The target is a bacterial peptidase A2 domain-containing protein.

Target sequence: MGHIMSNIAIKGEKGEQTLTEILVDTGATYTVLSPEVVKEVGAMKASFTTDVELGDGRKVKAAVYLASASIDGREGPVIILSFEGAKEVIGVQTLESLGLKLDPTTGKLKATRPKGVAYFYNMSCSISKKL

Starting minibinder sequence: DEVDVYVEVIPGFSEEDKKAFKKFAKLFKSKKKIPGVEYVNFFGKEPDTANPFVLYENAIFMVSLEVKKLSKKEALKKIKKILEKAFEEYKKLQ

The two are predicted to dock like this:
């Protein structure tokens, strides 16, 4: 299975921008977008940063943003990590927020219901940010 | 009555963030009111999944809950119970 691409509209306080052919990366928890995009749409910037480990093992500090995301007519809140030089990807949190999943047999996104019982916080939060 | 639920928590939000969050929440045009819940999205012709997005204290809570067999009132009541439980678990980690 090769890389899966999707269009995604990002909307913030200042406006909306549609990004085309963005990689869907199931290994990324959060969507990553360039500083230019998040500033252009006026995404809500959180007052803290989080650590991100890049694919080559480097660690960077990423700004955290909130925005509205839309794929295939589905709209929901998205968490966006942003840092200079970021390779833009759509992360799993965005897919779950929109009720989408990657269909491995077709390589396309399909609507679904979220499943799973979370030790909600300990699995998705505790590694990146201890409370 | 679905047992599958996801909850994500992002801590570290300041009082400035809370003000900005209220403006952000208006982007979703939600009319649902649960104390502390700014946004609830329902997918599908009937409510299949509810996705509350909540700022509680210093953290954003994002919940995804299947609600296929519930009315909107029942779904909102269940969402409240789930959030209350999540808030309790969060406080234990403080």
């Amino acid at each position: 299975m090769g890389h899966i691409m999707s269009n995604i509209a990002i909307k913030g306080e200042k406006g909306e921008q549609t990004l085309t052919e963005i990689l869907v990366d199931t290994g990324a928890t959060y969507t990553v977008l360039s500083p230019e995009v998040v500033k252009e749409v006026g995404a809500m910037k959180a007052s803290f940063t989080t650590d991100v480990e890049l694919g080559d093992g480097r660690k960077v500090k990423a700004a955290v943003y909130l925005a509205s995301a839309s794929i295939d007519g589905r709209e929901g809140p998205v968490i966006i990590l942003s840092f200079e030089g970021a390779k833009e990807v759509i992360g799993v949190q965005t897919l779950e927020s929109l009720g989408l999943k990657l269909d491995p047999t077709t390589g396309k996104l399909k609507a679904t219901r979220p499943k799973g019982v979370a030790y909600f916080y300990n699995m998705s939060c505790s590694i990146s940010k201890k409370l | 009555d679905e047992v599958d639920v996801y909850v994500e928590v992002i801590p570290g939000f300041s009082e400035e963030d809370k003000k900005a969050f209220k403006k952000f929440a208006k982007l979703f045009k939600s009319k649902k009111k649960i104390p502390g819940v700014e946004y609830v999205n329902f997918f599908g012709k009937e409510p299949d999944t509810a996705n509350p997005f909540v700022l509680y204290e210093n953290a954003i809570f994002m919940v995804s809950l299947e609600v296929k067999k519930l009315s909107k009132k029942e779904a909102l009541k269940k969402i409240k119970k789930i959030l209350e439980k999540a808030f309790e678990e969060y406080k234990k980690l403080q």

All structures were modelled, and every gain or loss in binding was computed rather than measured.

The first design made the binder swaps D17S/A86T. D17, in the first helix, had hydrogen-bonded to target S47 and its backbone and rested against A46, while A86, in the second helix, touched target F120. Predicted affinity was far lower, and the starting sequence remained the parent. No reliable pose emerged. A shorter serine may have missed the S47 bonds, but neither swap was tested alone.

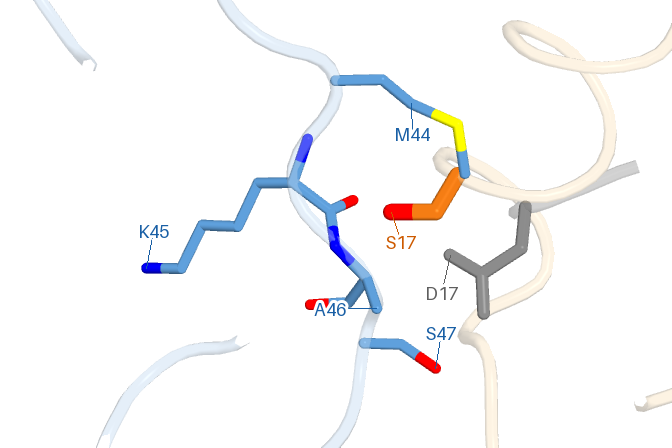
D17S overlaid on the earlier pose near target M44, K45, A46 and S47, with the old side chain gray, the new one orange and target residues blue. Each close-up shows one of several predicted models, with close polar atoms joined by dashes; some don't hold up in repeat predictions, and the text doesn't count them.

Y90L changed a second-helix tyrosine that had no consistent contact with the target. The design ranked worse and could not be placed with confidence. The contacts offered no explanation, though the ring may have supported the binder's own fold.

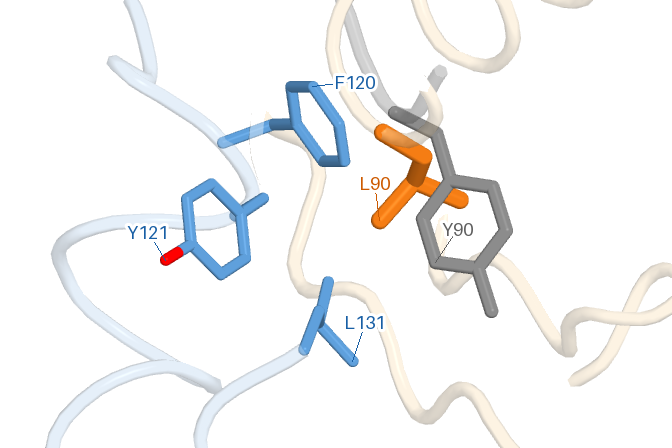
Y90L overlaid on the earlier pose near target F120, Y121 and L131.

In E8N/P47Q/F53L, first-strand E8 had sat close to the like-charged target E96, loop residue P47 had no stable partner, and third-strand F53 touched target L66 and P77. This design was predicted to bind better and became the parent sequence. N8 lay against target Y121, Q47 met target R74 and hydrogen-bonded to the E75 backbone, and L53 kept only P77. Relief of repulsion and the added hydrogen bond were both plausible causes.

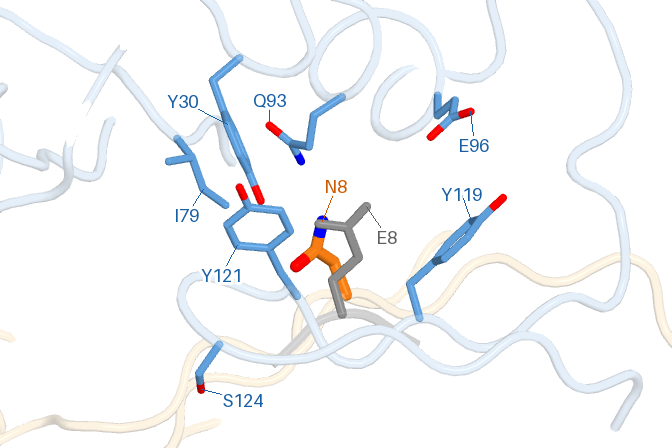
E8N among target Y30, Q93, E96 and Y121.

K23L/E89I replaced two charged helix residues: K23 had formed a salt bridge with target E13, and E89 had leaned on target F120. Predicted affinity was lower. L23 had no lasting contact, whereas I89 touched target F120 and K129. The lost salt bridge was a likely cost, though it was not isolated.

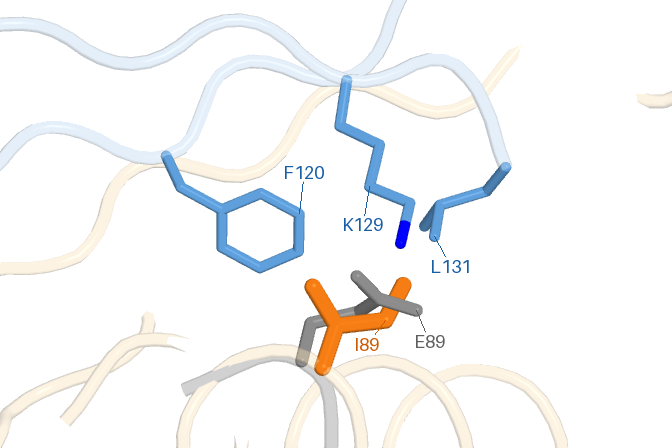
E89I beside target F120, K129 and L131.

F24I/F61Y altered first-helix F24, which had nestled against target M44, L66 and A67, and fourth-strand F61, which had no regular target contact. The design ranked far worse, with no dependable pose. Isoleucine may have covered the hydrophobic patch poorly, or the new hydroxyl at 61 may have disturbed the binder.

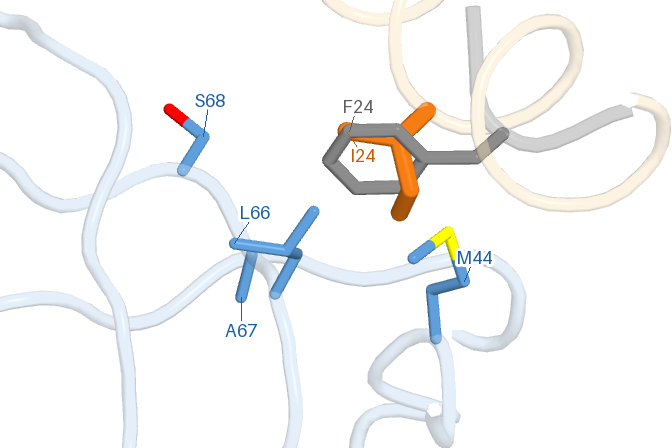
F24I near target M44, L66, A67 and S68.

N8W/I10L changed two first-strand residues, N8 having touched target Y121 and I10 target I79. Predicted affinity was higher, and both swaps entered the parent sequence. W8 spread across target T29, Y30, Q93 and Y121 and hydrogen-bonded to E96, while L10 reached target F48, V64, I79 and M123. The indole probably suited this partly polar site by combining a broad face with a hydrogen-bond donor, and leucine seemed to fit the neighbouring hydrophobic pocket more fully.

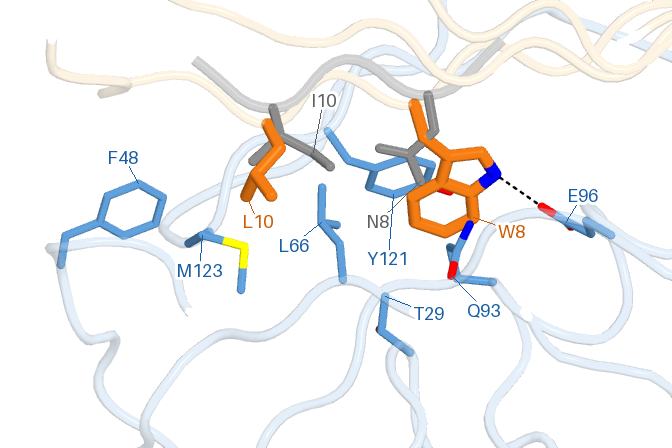
N8W/I10L with target T29, F48, L66, Q93, E96, Y121 and M123.

Next came V7D/T49I/A86V. First-strand V7 and helical A86 had both touched target F120, and loop residue T49 had grazed target R74. The design was predicted to bind worse. In a shifted pose, D7 met target F120, I127 and K129, I49 met P114, and V86 stayed on F120. Binder V9 lost its backbone bond to target Y121, so aspartate, a poor strand former, may have loosened the strand pairing.

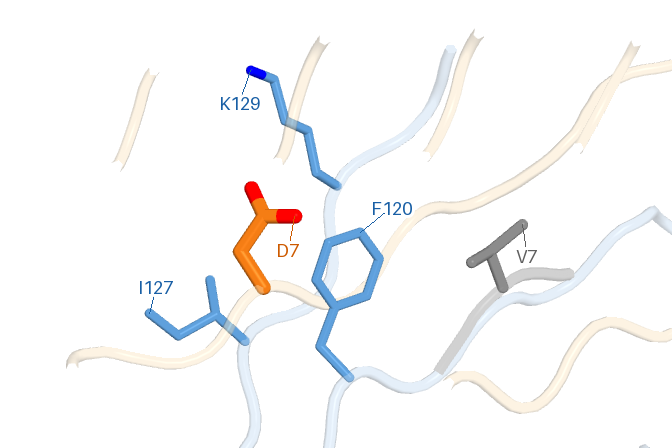
V7D near target F120, I127 and K129, with the old binder overlaid on the new pose.

E66D shortened an acidic loop residue that had rested against target R113. The design ranked far better and took over as the parent sequence. D66 formed a salt bridge with target R113 and touched P114. The binder's N-terminus also engaged, D1 bonding backbone to backbone with target R113 and E2 pairing with target K115. The shorter side chain probably positioned its charge better and let this target loop settle against the binder.

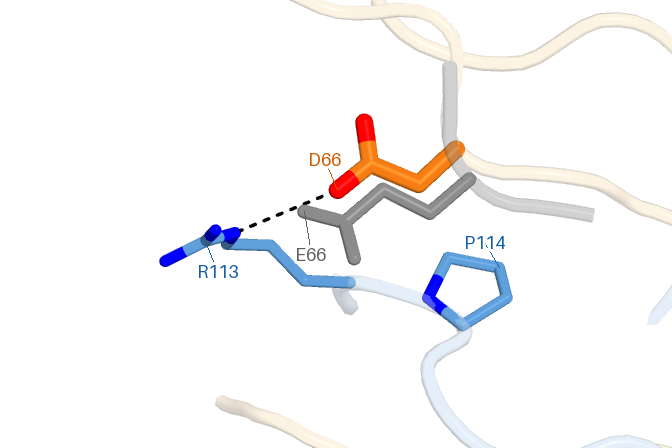
E66D beside target R113 and P114.

S14N/N41G/M62L involved S14, which had brushed target S47 from a loop, second-strand N41, by then without a steady partner, and fourth-strand M62, which lay on target P77 and I79. Predicted affinity was lower. N14 hydrogen-bonded to target S47, G41 made no contact, and L62 kept both of methionine's partners. Salt bridges from binder E2 to target K115 and binder E89 to target K129 disappeared, perhaps outweighing the new bond.

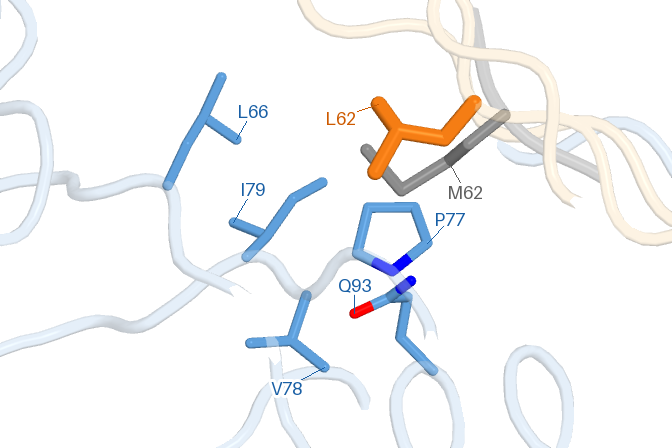
M62L near target L66, P77, V78 and I79.

In V3P/V9N/E89D, first-strand V3 had made backbone bonds to target R113 and K115, V9 had touched target F120 and bonded to the Y121 backbone, and E89 had paired with target K129. The design was predicted to bind far worse. The pose moved, leaving P3 and D89 only glancing contacts, while N9 bonded to target Y121, N122 and M123 but left F120. Proline has no backbone NH to donate, which could have undone the N-terminal pairing, and the shorter D89 may have fallen short of the lysine.

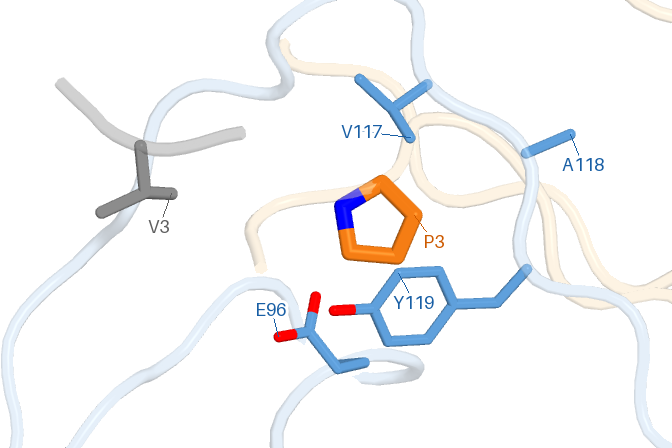
V3P near target V117, A118 and Y119, with the old binder overlaid on the new pose.

W8N/F42H exchanged the tryptophan that had spanned target T29, Y30, Q93, E96 and Y121, along with a loop phenylalanine that had no persistent target contact. It ranked far worse. N8 only skimmed target Q93, H42 found no partner, and binder D1 and V3 lost their backbone bonds to target R113. Losing the indole was the most visible cost, though either swap could have contributed.

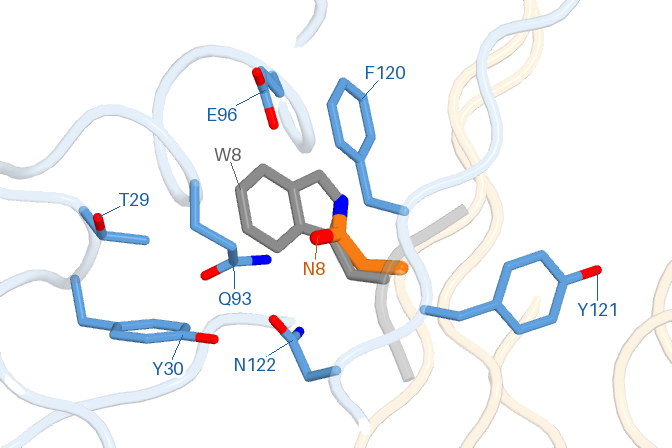
W8N among target T29, Y30, Q93, E96 and Y121.

M62L was then made alone, replacing the methionine on target P77 and I79. Predicted affinity was lower, so this swap might have accounted for the decline of S14N/N41G/M62L. L62 kept both contacts and added target V78, but binder D1 lost its bond to target R113 and E2 its salt bridge to target K115. Branched leucine may have fitted less comfortably than flexible methionine.

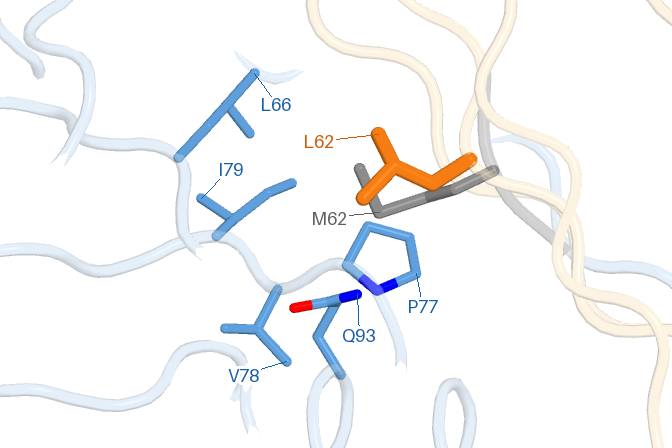
M62L against target P77, V78 and I79.

L10I/F24L changed two hydrophobic residues. L10 had contacted target F48, V64, L66, I79 and M123, and F24 target M44, L66 and A67. The design was predicted to bind far worse. I10 lost target V64 and L66, and L24 lost A67. Poorer filling of both sites was the likely reason, consistent with the earlier designs carrying I10 or I24, although the two effects were not separated.

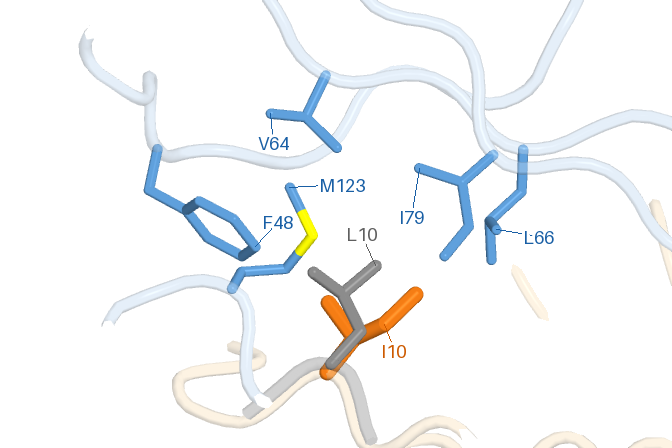
L10I among target F48, V64, L66, I79 and M123.

W8N on its own removed the ring that had covered target T29, Y30, Q93 and Y121 and hydrogen-bonded to E96. Predicted affinity was far lower. N8 retained only target Q93, and the binder's N-terminal bonds to target R113 were lost. This isolated the value of tryptophan: asparagine had avoided glutamate's like charge, but was apparently too small to fill the site.

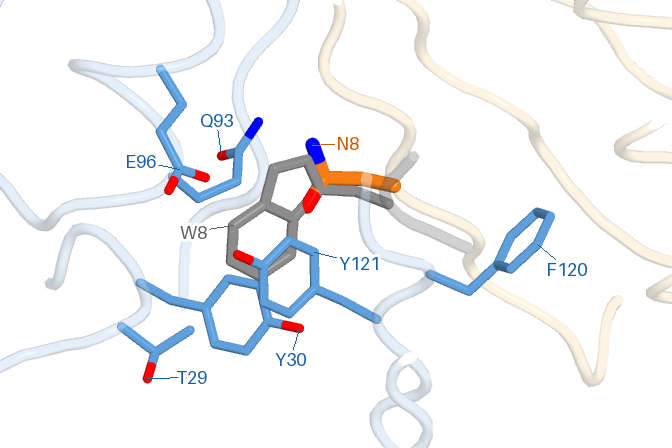
W8N near target T29, Y30, Q93, E96 and Y121.

In S64R/D66W/A86I, loop residue S64 had bonded to the backbone of target E96 and touched S97, D66 had paired with target R113, and A86 had just reached target L131. The design ranked worse. R64 bonded to the backbones of target E96 and T112, W66 lay on target R113 and P114, and I86 remained marginal. The added bulk probably did not make up for the salt bridges lost at binder positions 66 and 2.

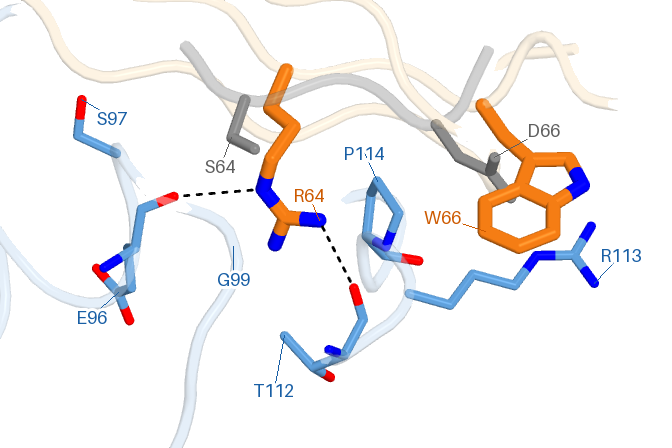
S64R/D66W with target E96, S97, G99, T112, R113 and P114.

F42H alone changed the loop phenylalanine that had no sustained contact with the target. The design was predicted to bind far worse. H42 made no contact either, yet binder D1, E2 and V3 lost interactions with target R113, K115 and T112, respectively. The cause was probably indirect, with phenylalanine perhaps helping to hold the binder in shape.

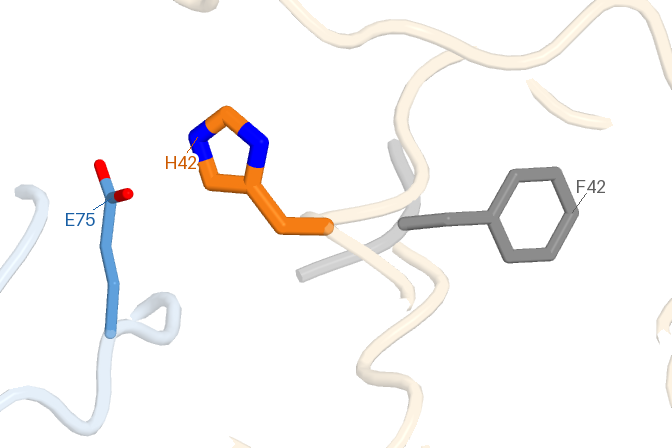
F42H near target E75, with the old binder overlaid on the new pose.

L65D put a charge on a loop residue that had only brushed target P114. Predicted affinity was far lower. The pose shifted, D65 scarcely reached target R113, and binder D1 and E2 lost their hold on target R113 and K115. Leucine may have braced the loop carrying D66, something a small charged side chain would do poorly.

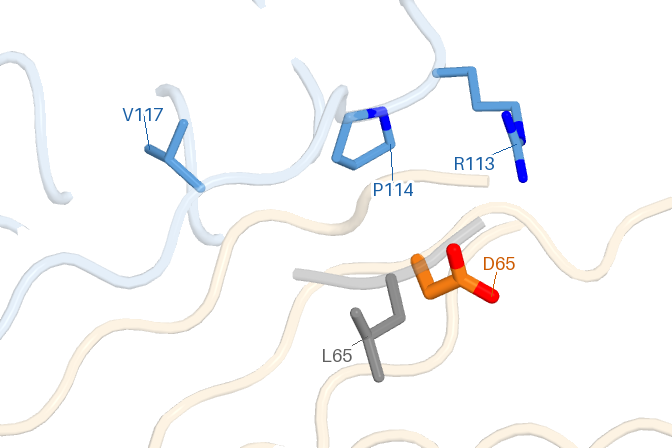
L65D near target R113, P114 and V117.

In D1N/Y6M/S14T, D1 had bonded to the backbone of target R113, first-strand Y6 had lightly touched target E96, Y121 and S128, and S14 had grazed target S47. The design ranked far worse. N1 lost its contact, M6 rested on target E96, and T14 stayed peripheral. Binder E2 and V3 also lost interactions with the target, so removing an acid beside the basic loop may have released the N-terminus, though no swap was isolated.

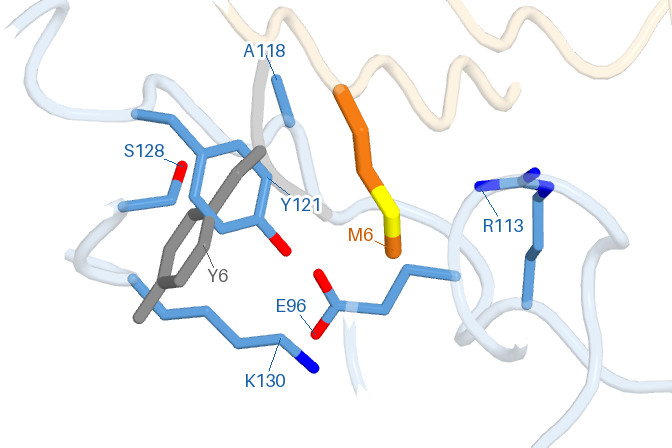
Y6M near target E96, R113, Y121 and S128.

The best design overall came from the E66D step and carried E8W/I10L/P47Q/F53L/E66D relative to the start. Its predicted affinity was far higher than that of the starting sequence, and its interface was modelled with confidence.

Best sequence: DEVDVYVWVLPGFSEEDKKAFKKFAKLFKSKKKIPGVEYVNFFGKEQDTANPLVLYENAIFMVSLDVKKLSKKEALKKIKKILEKAFEEYKKLQ

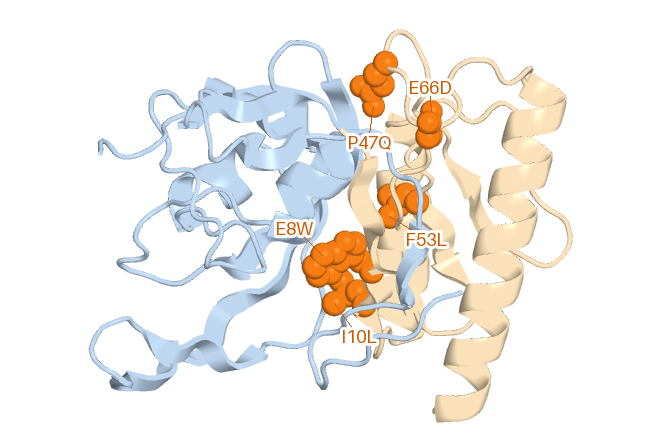
The whole final complex, with the target pale blue, the binder pale orange and side chains that differ from the start as orange spheres.

The predictions favored a binder whose first strand paired backbone to backbone with target R113, K115 and Y121. On that strand, they favored tryptophan at 8, between target Y30, Q93, E96 and Y121, and, less directly, leucine at 10 in the pocket around target F48 and I79. The target's R113 to K115 loop suited acids, above all aspartate at binder position 66, accompanied by D1 and E2. Hydrophobic cover came from binder F24 on target M44 and L66 and from binder M62 on target P77 and I79. Binder D17, K23, Q47 and E89 supplied polar links to target S47, E13, E75 and K129, respectively, though none was tested alone.

The predictions disfavored asparagine in place of W8, leucine at 62, and polar replacements for binder F42 or L65. Those two residues and Y90 mattered despite making little or no target contact. Designs with proline or aspartate substituted into the first strand, or an aliphatic residue at 24, also ranked worse, always alongside other swaps. New local contacts tended not to pay off when the binder's N-terminus lost its grip on the target's basic loop.